Refining a minibinder against a Haloferacales polyketide cyclase

The target was a polyketide cyclase from Haloferacales.

Target sequence: MRQVTVSRFVPRSKPTVLRRLAPEAMVRYEGSFDVRGVREEDPETVVVVGARGVEFALRFESIEDGLRYEQDGEAGPFEAMETVVSVEPADGGASVTARSSVALGLPLPAVTDRLAAWKRRGELERALDALAADA

Starting binder: MRGPSTRAEVRRQIRRDIRMLREIKEAYSAAARRLARSPDLSPRERRKQIQAIAYTVIVAEDHIADLRRLARRM

Backbone model:
């Protein structure tokens, strides 16, 4: 299991950032997988994603100050993956923090989980940069 | 002991990292092909392992691409 944390200042109000934290938008901002389907399972949203021989579902849930999502079920590349995006007010905008935990459950987890964490960091950096740039 | 990395030393480290990532990619690609043909696992467990391996290959490819971009900026 590896954890990554990414933070960005976003020059938008907390309510505006929270509106932009939509499930499909997060997948597009991360930039690794295509959205292949969306199912509403109130209070959650399930997004099926895929690219390059990988397909899996992400389960999204709005939380008090952000968004939480994880791999939906066992049919996917992760043994465990959970991400929490939190939004706090800050002078002139909001501070957005994404924390992600990842494990692949493969042999040599010190290597494979570190590689997965590296990719998650890049995906979250792109997502938070996209939130900031939509000015 | 050598001092801080020079541009040439950093590029050599990048090449070593790329070689290691290629070896990882090749090993896991071969493992996925073997699993696809193997009856040793339940269909569900096979799919799960093949997907985890495919994801690892994607990550290795993306990491190599990033290292190549870094090397070009130097």

All structures and binding effects described here were predicted by computation, not measured.

Trial 1 put phenylalanine in place of the binder's Ile24, leucine for Gln51, threonine for Ala54 and proline for Glu61. On the target, Ile24 had touched Leu115, Gln51 had hydrogen-bonded to the Glu55 backbone, and Glu61 had paired with Arg52. The variant ranked lower. It added nonpolar contacts but lost both polar links, and proline may have distorted the helix.

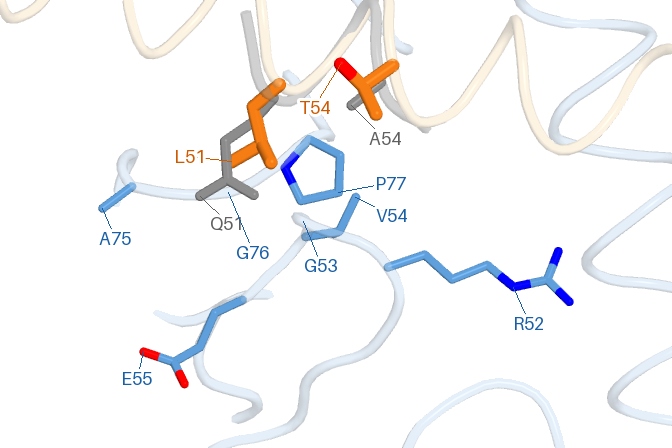
Leucine 51 and threonine 54 (orange) over the old side chains (gray), near target Val54 and Pro77 (blue). Each close-up shows one of several predicted models, with close polar atoms joined by dashes; only those that persist from model to model count as bonds in the text.

Trial 2 placed phenylalanine at Leu21, glutamine at Arg44 and asparagine at Asp62. Leu21 had touched target Leu115, while salt bridges joined Arg44 to target Glu74 and Asp62 to target Arg52 and Lys119. Binding was predicted to weaken greatly. No reliable complex emerged, possibly because those charge pairs were gone.

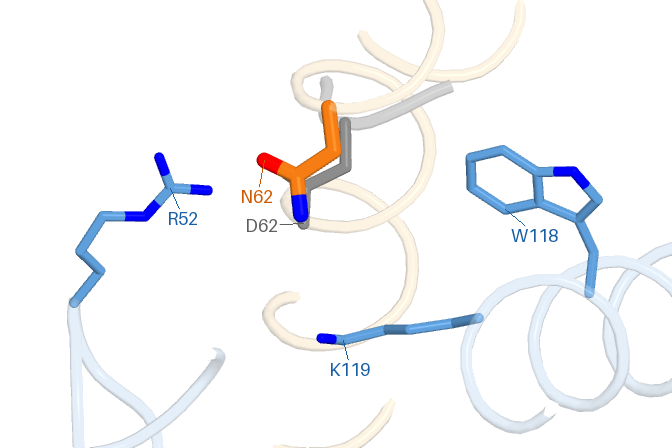
Asparagine in place of Asp62, with target Arg52, Trp118 and Lys119.

Trial 3 used arginine in place of Gln51, lysine for Ala52 and histidine for Ile58. The first two had rested on target Pro77, the third on target Arg52 and Val54. The result was inferior by the score. Lysine reached target Glu79, but binder Tyr55 lost target Ala116 and Lys119, suggesting that the larger side chains shifted the helix.

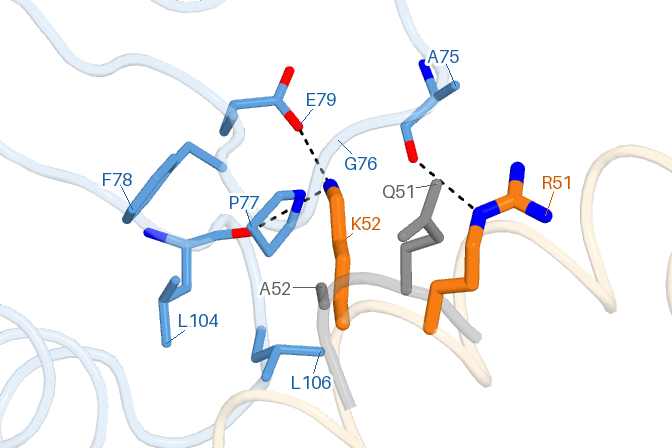
Lysine 52 and arginine 51, near target Ala75, Pro77 and Glu79.

Trial 4 put asparagine in place of both Tyr28 and Gln51, histidine for Ile58 and methionine for Asp66. Tyr28 had contacted target Pro107 and Thr112, and Asp66 target Trp118. This set was predicted to be harmful. Position 28 fell out of contact while the others kept their partners, so shortening the tyrosine was a plausible cause.

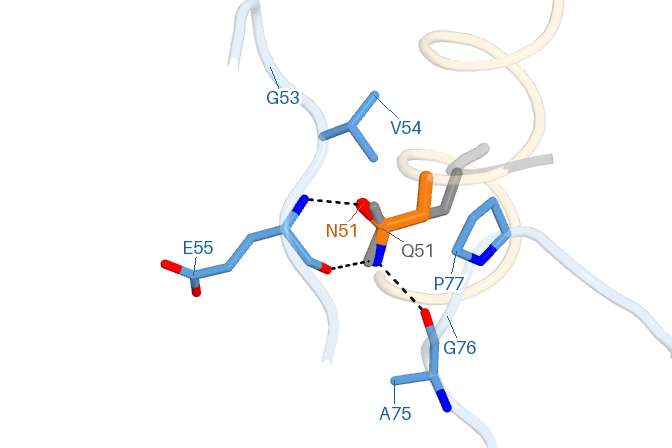
Asparagine in place of Gln51, with target Glu55, Ala75 and Pro77.

Trial 5 combined leucine in place of Gln51, isoleucine for Tyr55 and glutamine for Asp66. Tyr55, on the second helix, had nestled among target Phe33, Pro77, Phe78, Leu104, Ala116 and Lys119. A much weaker binder was expected. Of those partners, isoleucine kept only Phe33 and Pro77, probably underfilling the pocket. Binder Val59 and Asp62 also lost target Trp118.

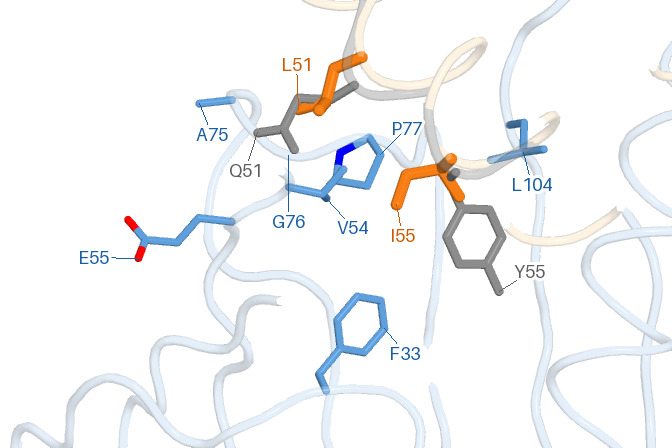
Isoleucine 55 and leucine 51, near target Phe33, Val54 and Pro77.

Trial 6 tested tyrosine in place of His63, which had leaned on target Trp118. It was predicted to strengthen binding and became the running best. Tyrosine kept that contact and added target Leu115, so the larger ring probably covered this hydrophobic helix face more fully.

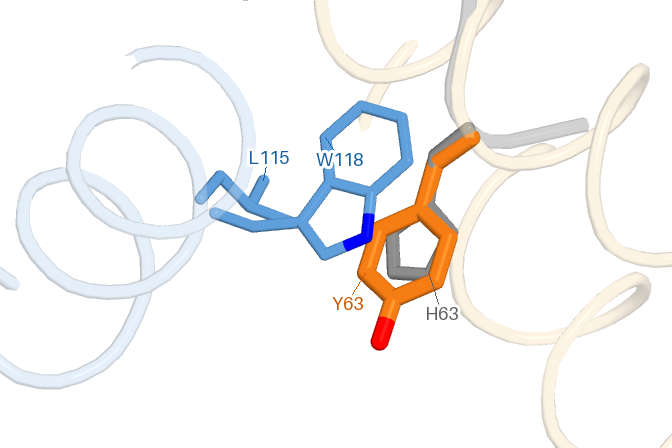
Tyrosine in place of His63, with target Leu115 and Trp118.

Trial 7 introduced leucine in place of Arg44, histidine for Arg47 and valine for Ile58. Arg44 had paired with target Glu74, Arg47 had lacked a stable partner, and Ile58 had lain against target Arg52 and Val54. The design ranked higher, and all three replacements were kept. Leucine settled on target Glu74 and Ala75, histidine on Ala75 and valine on Arg52. Packing against the target loop may have outweighed the lost salt bridge.

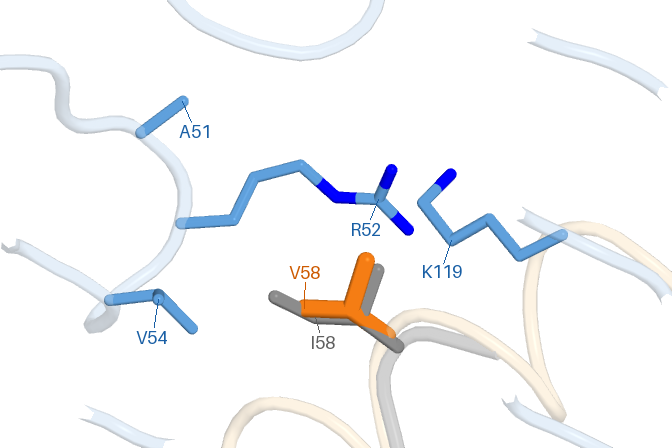
Valine in place of Ile58, with target Arg52 and Val54.

Trial 8 restored arginine at His47 and isoleucine at Val58, adding isoleucine in place of Tyr63 and glutamate for Asp66. Tyr63 had spanned target Leu115 and Trp118. Binding was predicted to weaken relative to the running best. Binder positions 63 and 24 both lost Leu115, which may have mattered more than the contacts gained at 47 and 58.

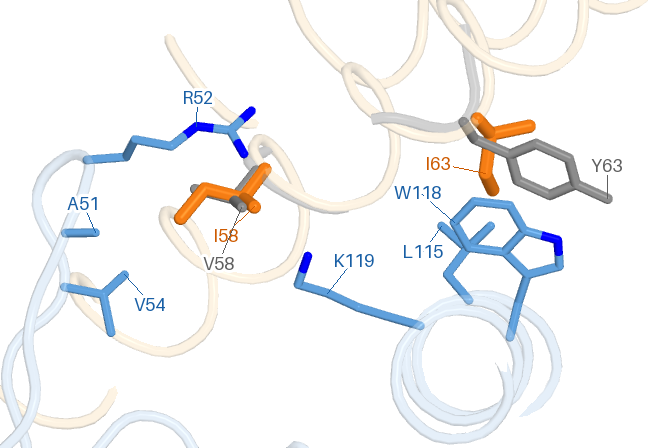
Isoleucines 58 and 63, near target Arg52, Leu115 and Trp118.

Trial 9 put isoleucine in place of Leu21, leucine for Ile24, arginine for Lys48 and aspartate for Glu61. The latter three had contacted target Leu115, Glu74 and Arg52, respectively. The set was predicted to be harmless but was not kept. Arginine bonded to the target backbone at Leu104 and Gly105, perhaps offsetting looser contacts at 24 and 61.

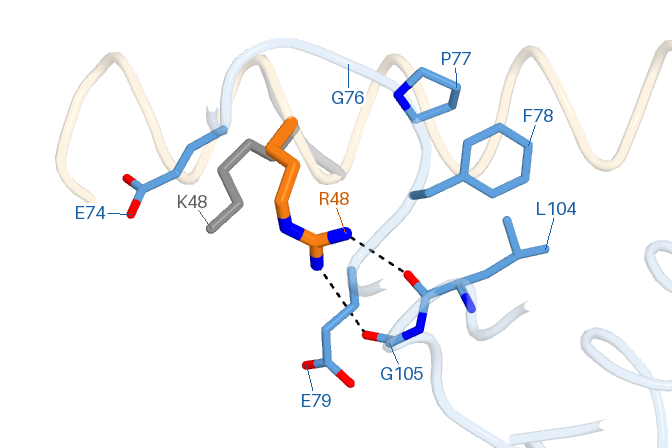
Arginine in place of Lys48, with target Glu74, Leu104 and Gly105.

Trial 10 tried arginine in place of Tyr28, phenylalanine for Ile53 and asparagine for Asp62. Their target partners had included Thr112, Leu106 and the basic pair Arg52 and Lys119, respectively. The variant ranked far lower. It could not be placed reliably on the target, echoing trial 2 and casting suspicion on the shared asparagine, though that was never tested alone.

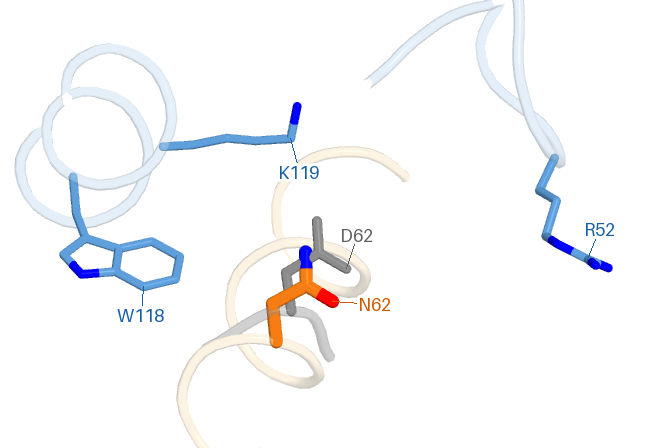
Asparagine 62, near target Arg52, Trp118 and Lys119.

Trial 11 used histidine in place of Gln51, glutamine for Tyr55 and asparagine for Tyr63. Gln51 had bonded to the target backbone at Gly53 and Glu55, while both tyrosines covered hydrophobic surface. The combination was predicted to be very harmful. The binding arrangement was uncertain, but trading both rings for small polar groups was a likely cause.

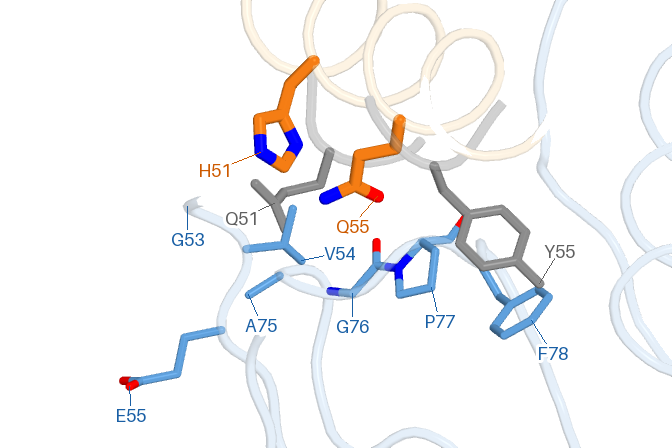
Glutamine 55 and histidine 51, near target Glu55, Pro77 and Phe78.

Trial 12 put arginine in place of Glu23, a first-helix residue without a lasting target contact. The ranking hardly moved, and the running best stood. Arginine found no partner either.

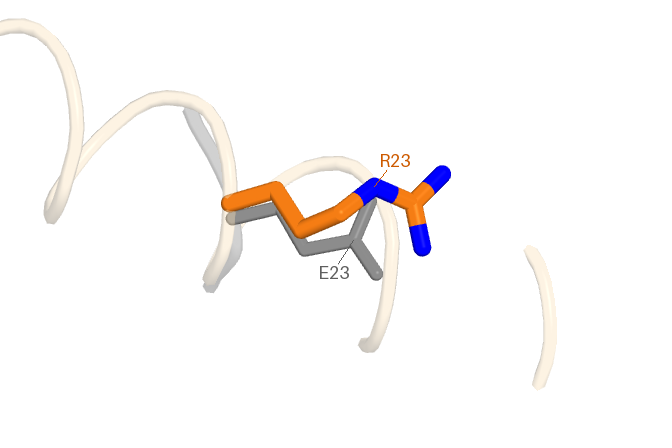
Arginine in place of Glu23, with no target residue nearby.

Trial 13 combined phenylalanine in place of Tyr28, valine for Ala54 and arginine for Tyr55. Tyr28 had touched target Thr112, Ala54 had grazed target Gly53 and Val54, and Tyr55 had filled its pocket. The design was far inferior by the score. Arginine paired with target Glu123 but lost Leu104, Ala116 and Lys119, suggesting that a salt bridge could not substitute for aromatic packing here.

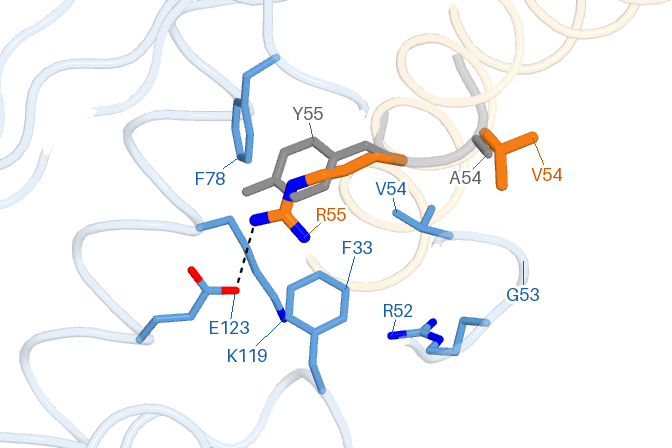
Arginine 55 and valine 54, near target Phe33, Phe78 and Glu123.

Trial 14 introduced isoleucine in place of His47, histidine for Lys48, leucine for Ala52 and valine for Thr56. His47 and Lys48 had touched target Ala75 and Glu74, and Ala52 had sat against target Pro77 and Leu106. A weaker binder was expected. Leucine added target Leu104, but binder Ile24 and Tyr28 lost target Leu115 and Thr112, as though extra bulk had pushed the first helix away.

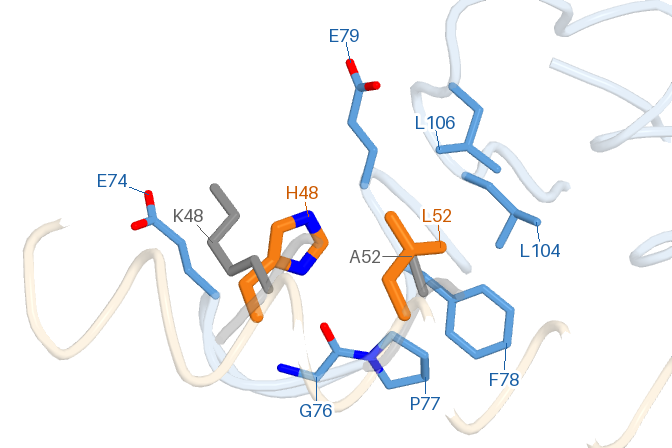
Leucine 52 and histidine 48, near target Gly76, Pro77 and Leu106.

Trial 15 put serine in place of Lys48, glutamine for Ile53, lysine for Ala54 and valine for Thr56. Lys48 had rested on target Glu74 and Ile53 on target Leu106, while the others only brushed the surface. The set was predicted to be helpful and became the running best. Serine bonded to the target's Glu74 backbone, lysine met Gly53 and valine met Thr112. Together these gains may have outweighed glutamine's fainter contact with Leu106.

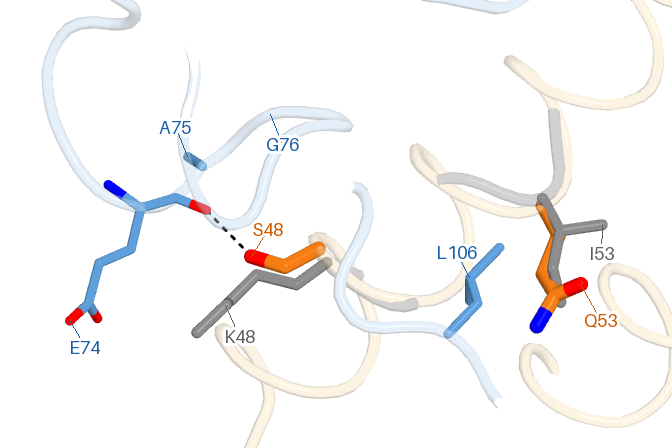
Serine 48 and glutamine 53, near target Glu74 and Leu106.

Trial 16 again tested arginine in place of Glu23, still outside the interface. Predicted binding was essentially unchanged, so glutamate stayed. Once more, arginine formed no lasting contact.

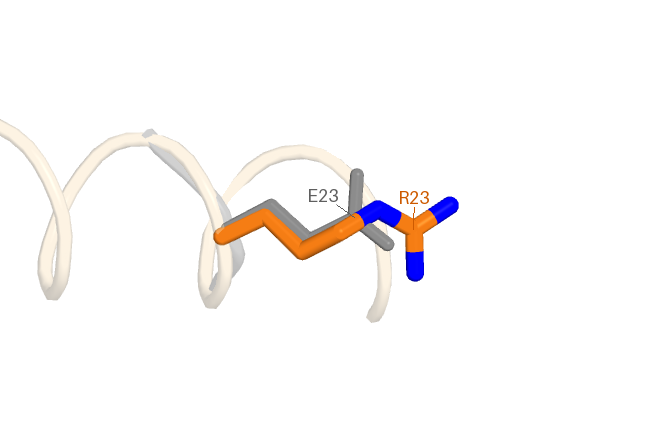
Arginine 23, with no target residue close enough to show.

Trial 17 tried tyrosine in place of Ala52, which had fitted against target Pro77 and Leu106. Binding was predicted to weaken sharply. Tyrosine gained target Leu104, Pro107 and Thr112, but binder Ile24, Tyr28 and Leu44 each lost a contact. The ring probably acted as a wedge in a tight space.

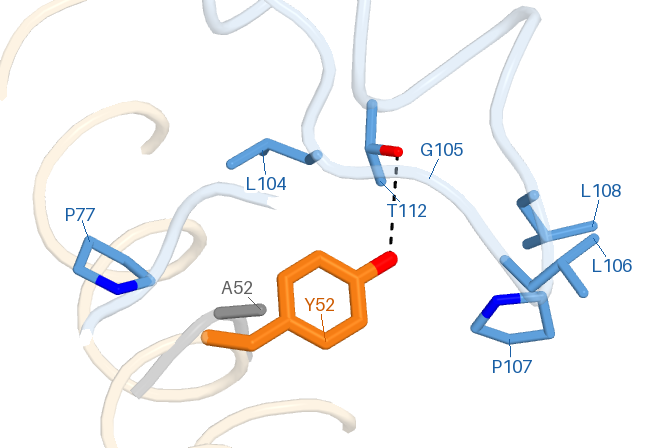
Tyrosine in place of Ala52, with target Pro77, Leu106 and Thr112.

Trial 18 put leucine in place of Met74, at the binder's end and without a target partner. It ranked about level and was not adopted. Leucine likewise stayed out of the interface.

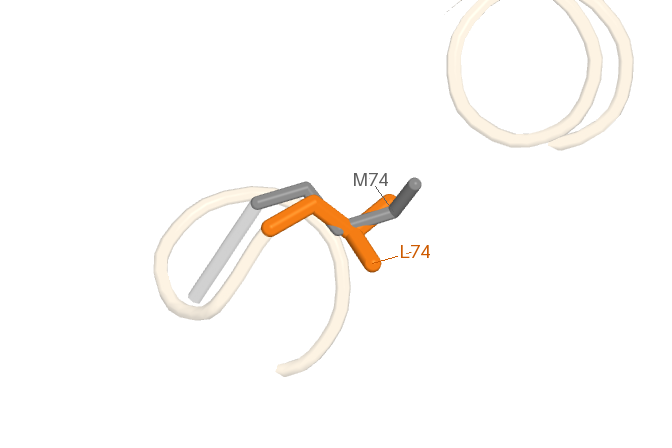
Leucine in place of Met74, with no target residue nearby.

Trial 19 used valine in place of Arg12, which had not engaged the target. The replacement was predicted to be harmless, and the running best remained. Valine made no stable contact, probably explaining the tie.

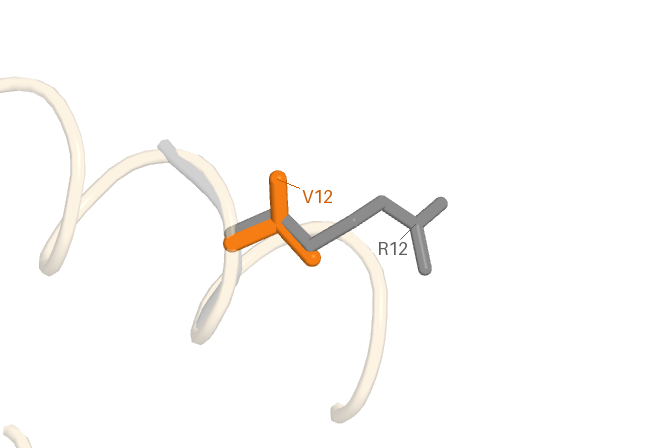
Valine in place of Arg12, with no target residue in view.

The overall best came from trial 15 and ranked far above the start. It carried Leu44, His47, Ser48, Gln53, Lys54, Val56, Val58 and Tyr63.

Final binder: MRGPSTRAEVRRQIRRDIRMLREIKEAYSAAARRLARSPDLSPLERHSQIQAQKYVVVVAEDYIADLRRLARRM

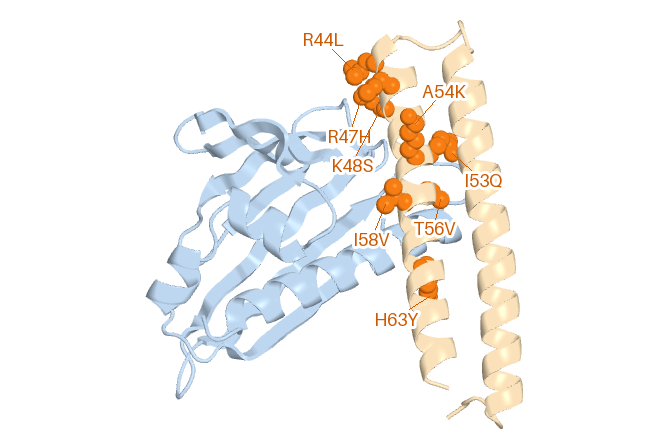
The final complex, with the target pale blue, the binder pale orange and replaced side chains as orange spheres.

The predictions favored an interface carried by the binder's second helix, with Tyr55 in the pocket around target Phe33 and Phe78, and Val59 and Tyr63 over target Leu115 and Trp118. Tyr63 was the only gain isolated by a single replacement. The favored design also kept acidic Glu61 and Asp62 facing target Arg52, with Asp62 reaching Lys119, and polar Ser48 and Gln51 bonding to the target backbone. Binder Leu44 and His47 covered target Ala75, while Ile24 and Tyr28 lent hydrophobic support from the first helix.

The predictions disfavored bulk at binder position 52 and, judging from combined replacements, removing the rings at 55 or 63 or the charge at 62. Replacements at 12, 23 and 74 made little difference, and new contacts tended not to pay when they displaced existing hydrophobic packing.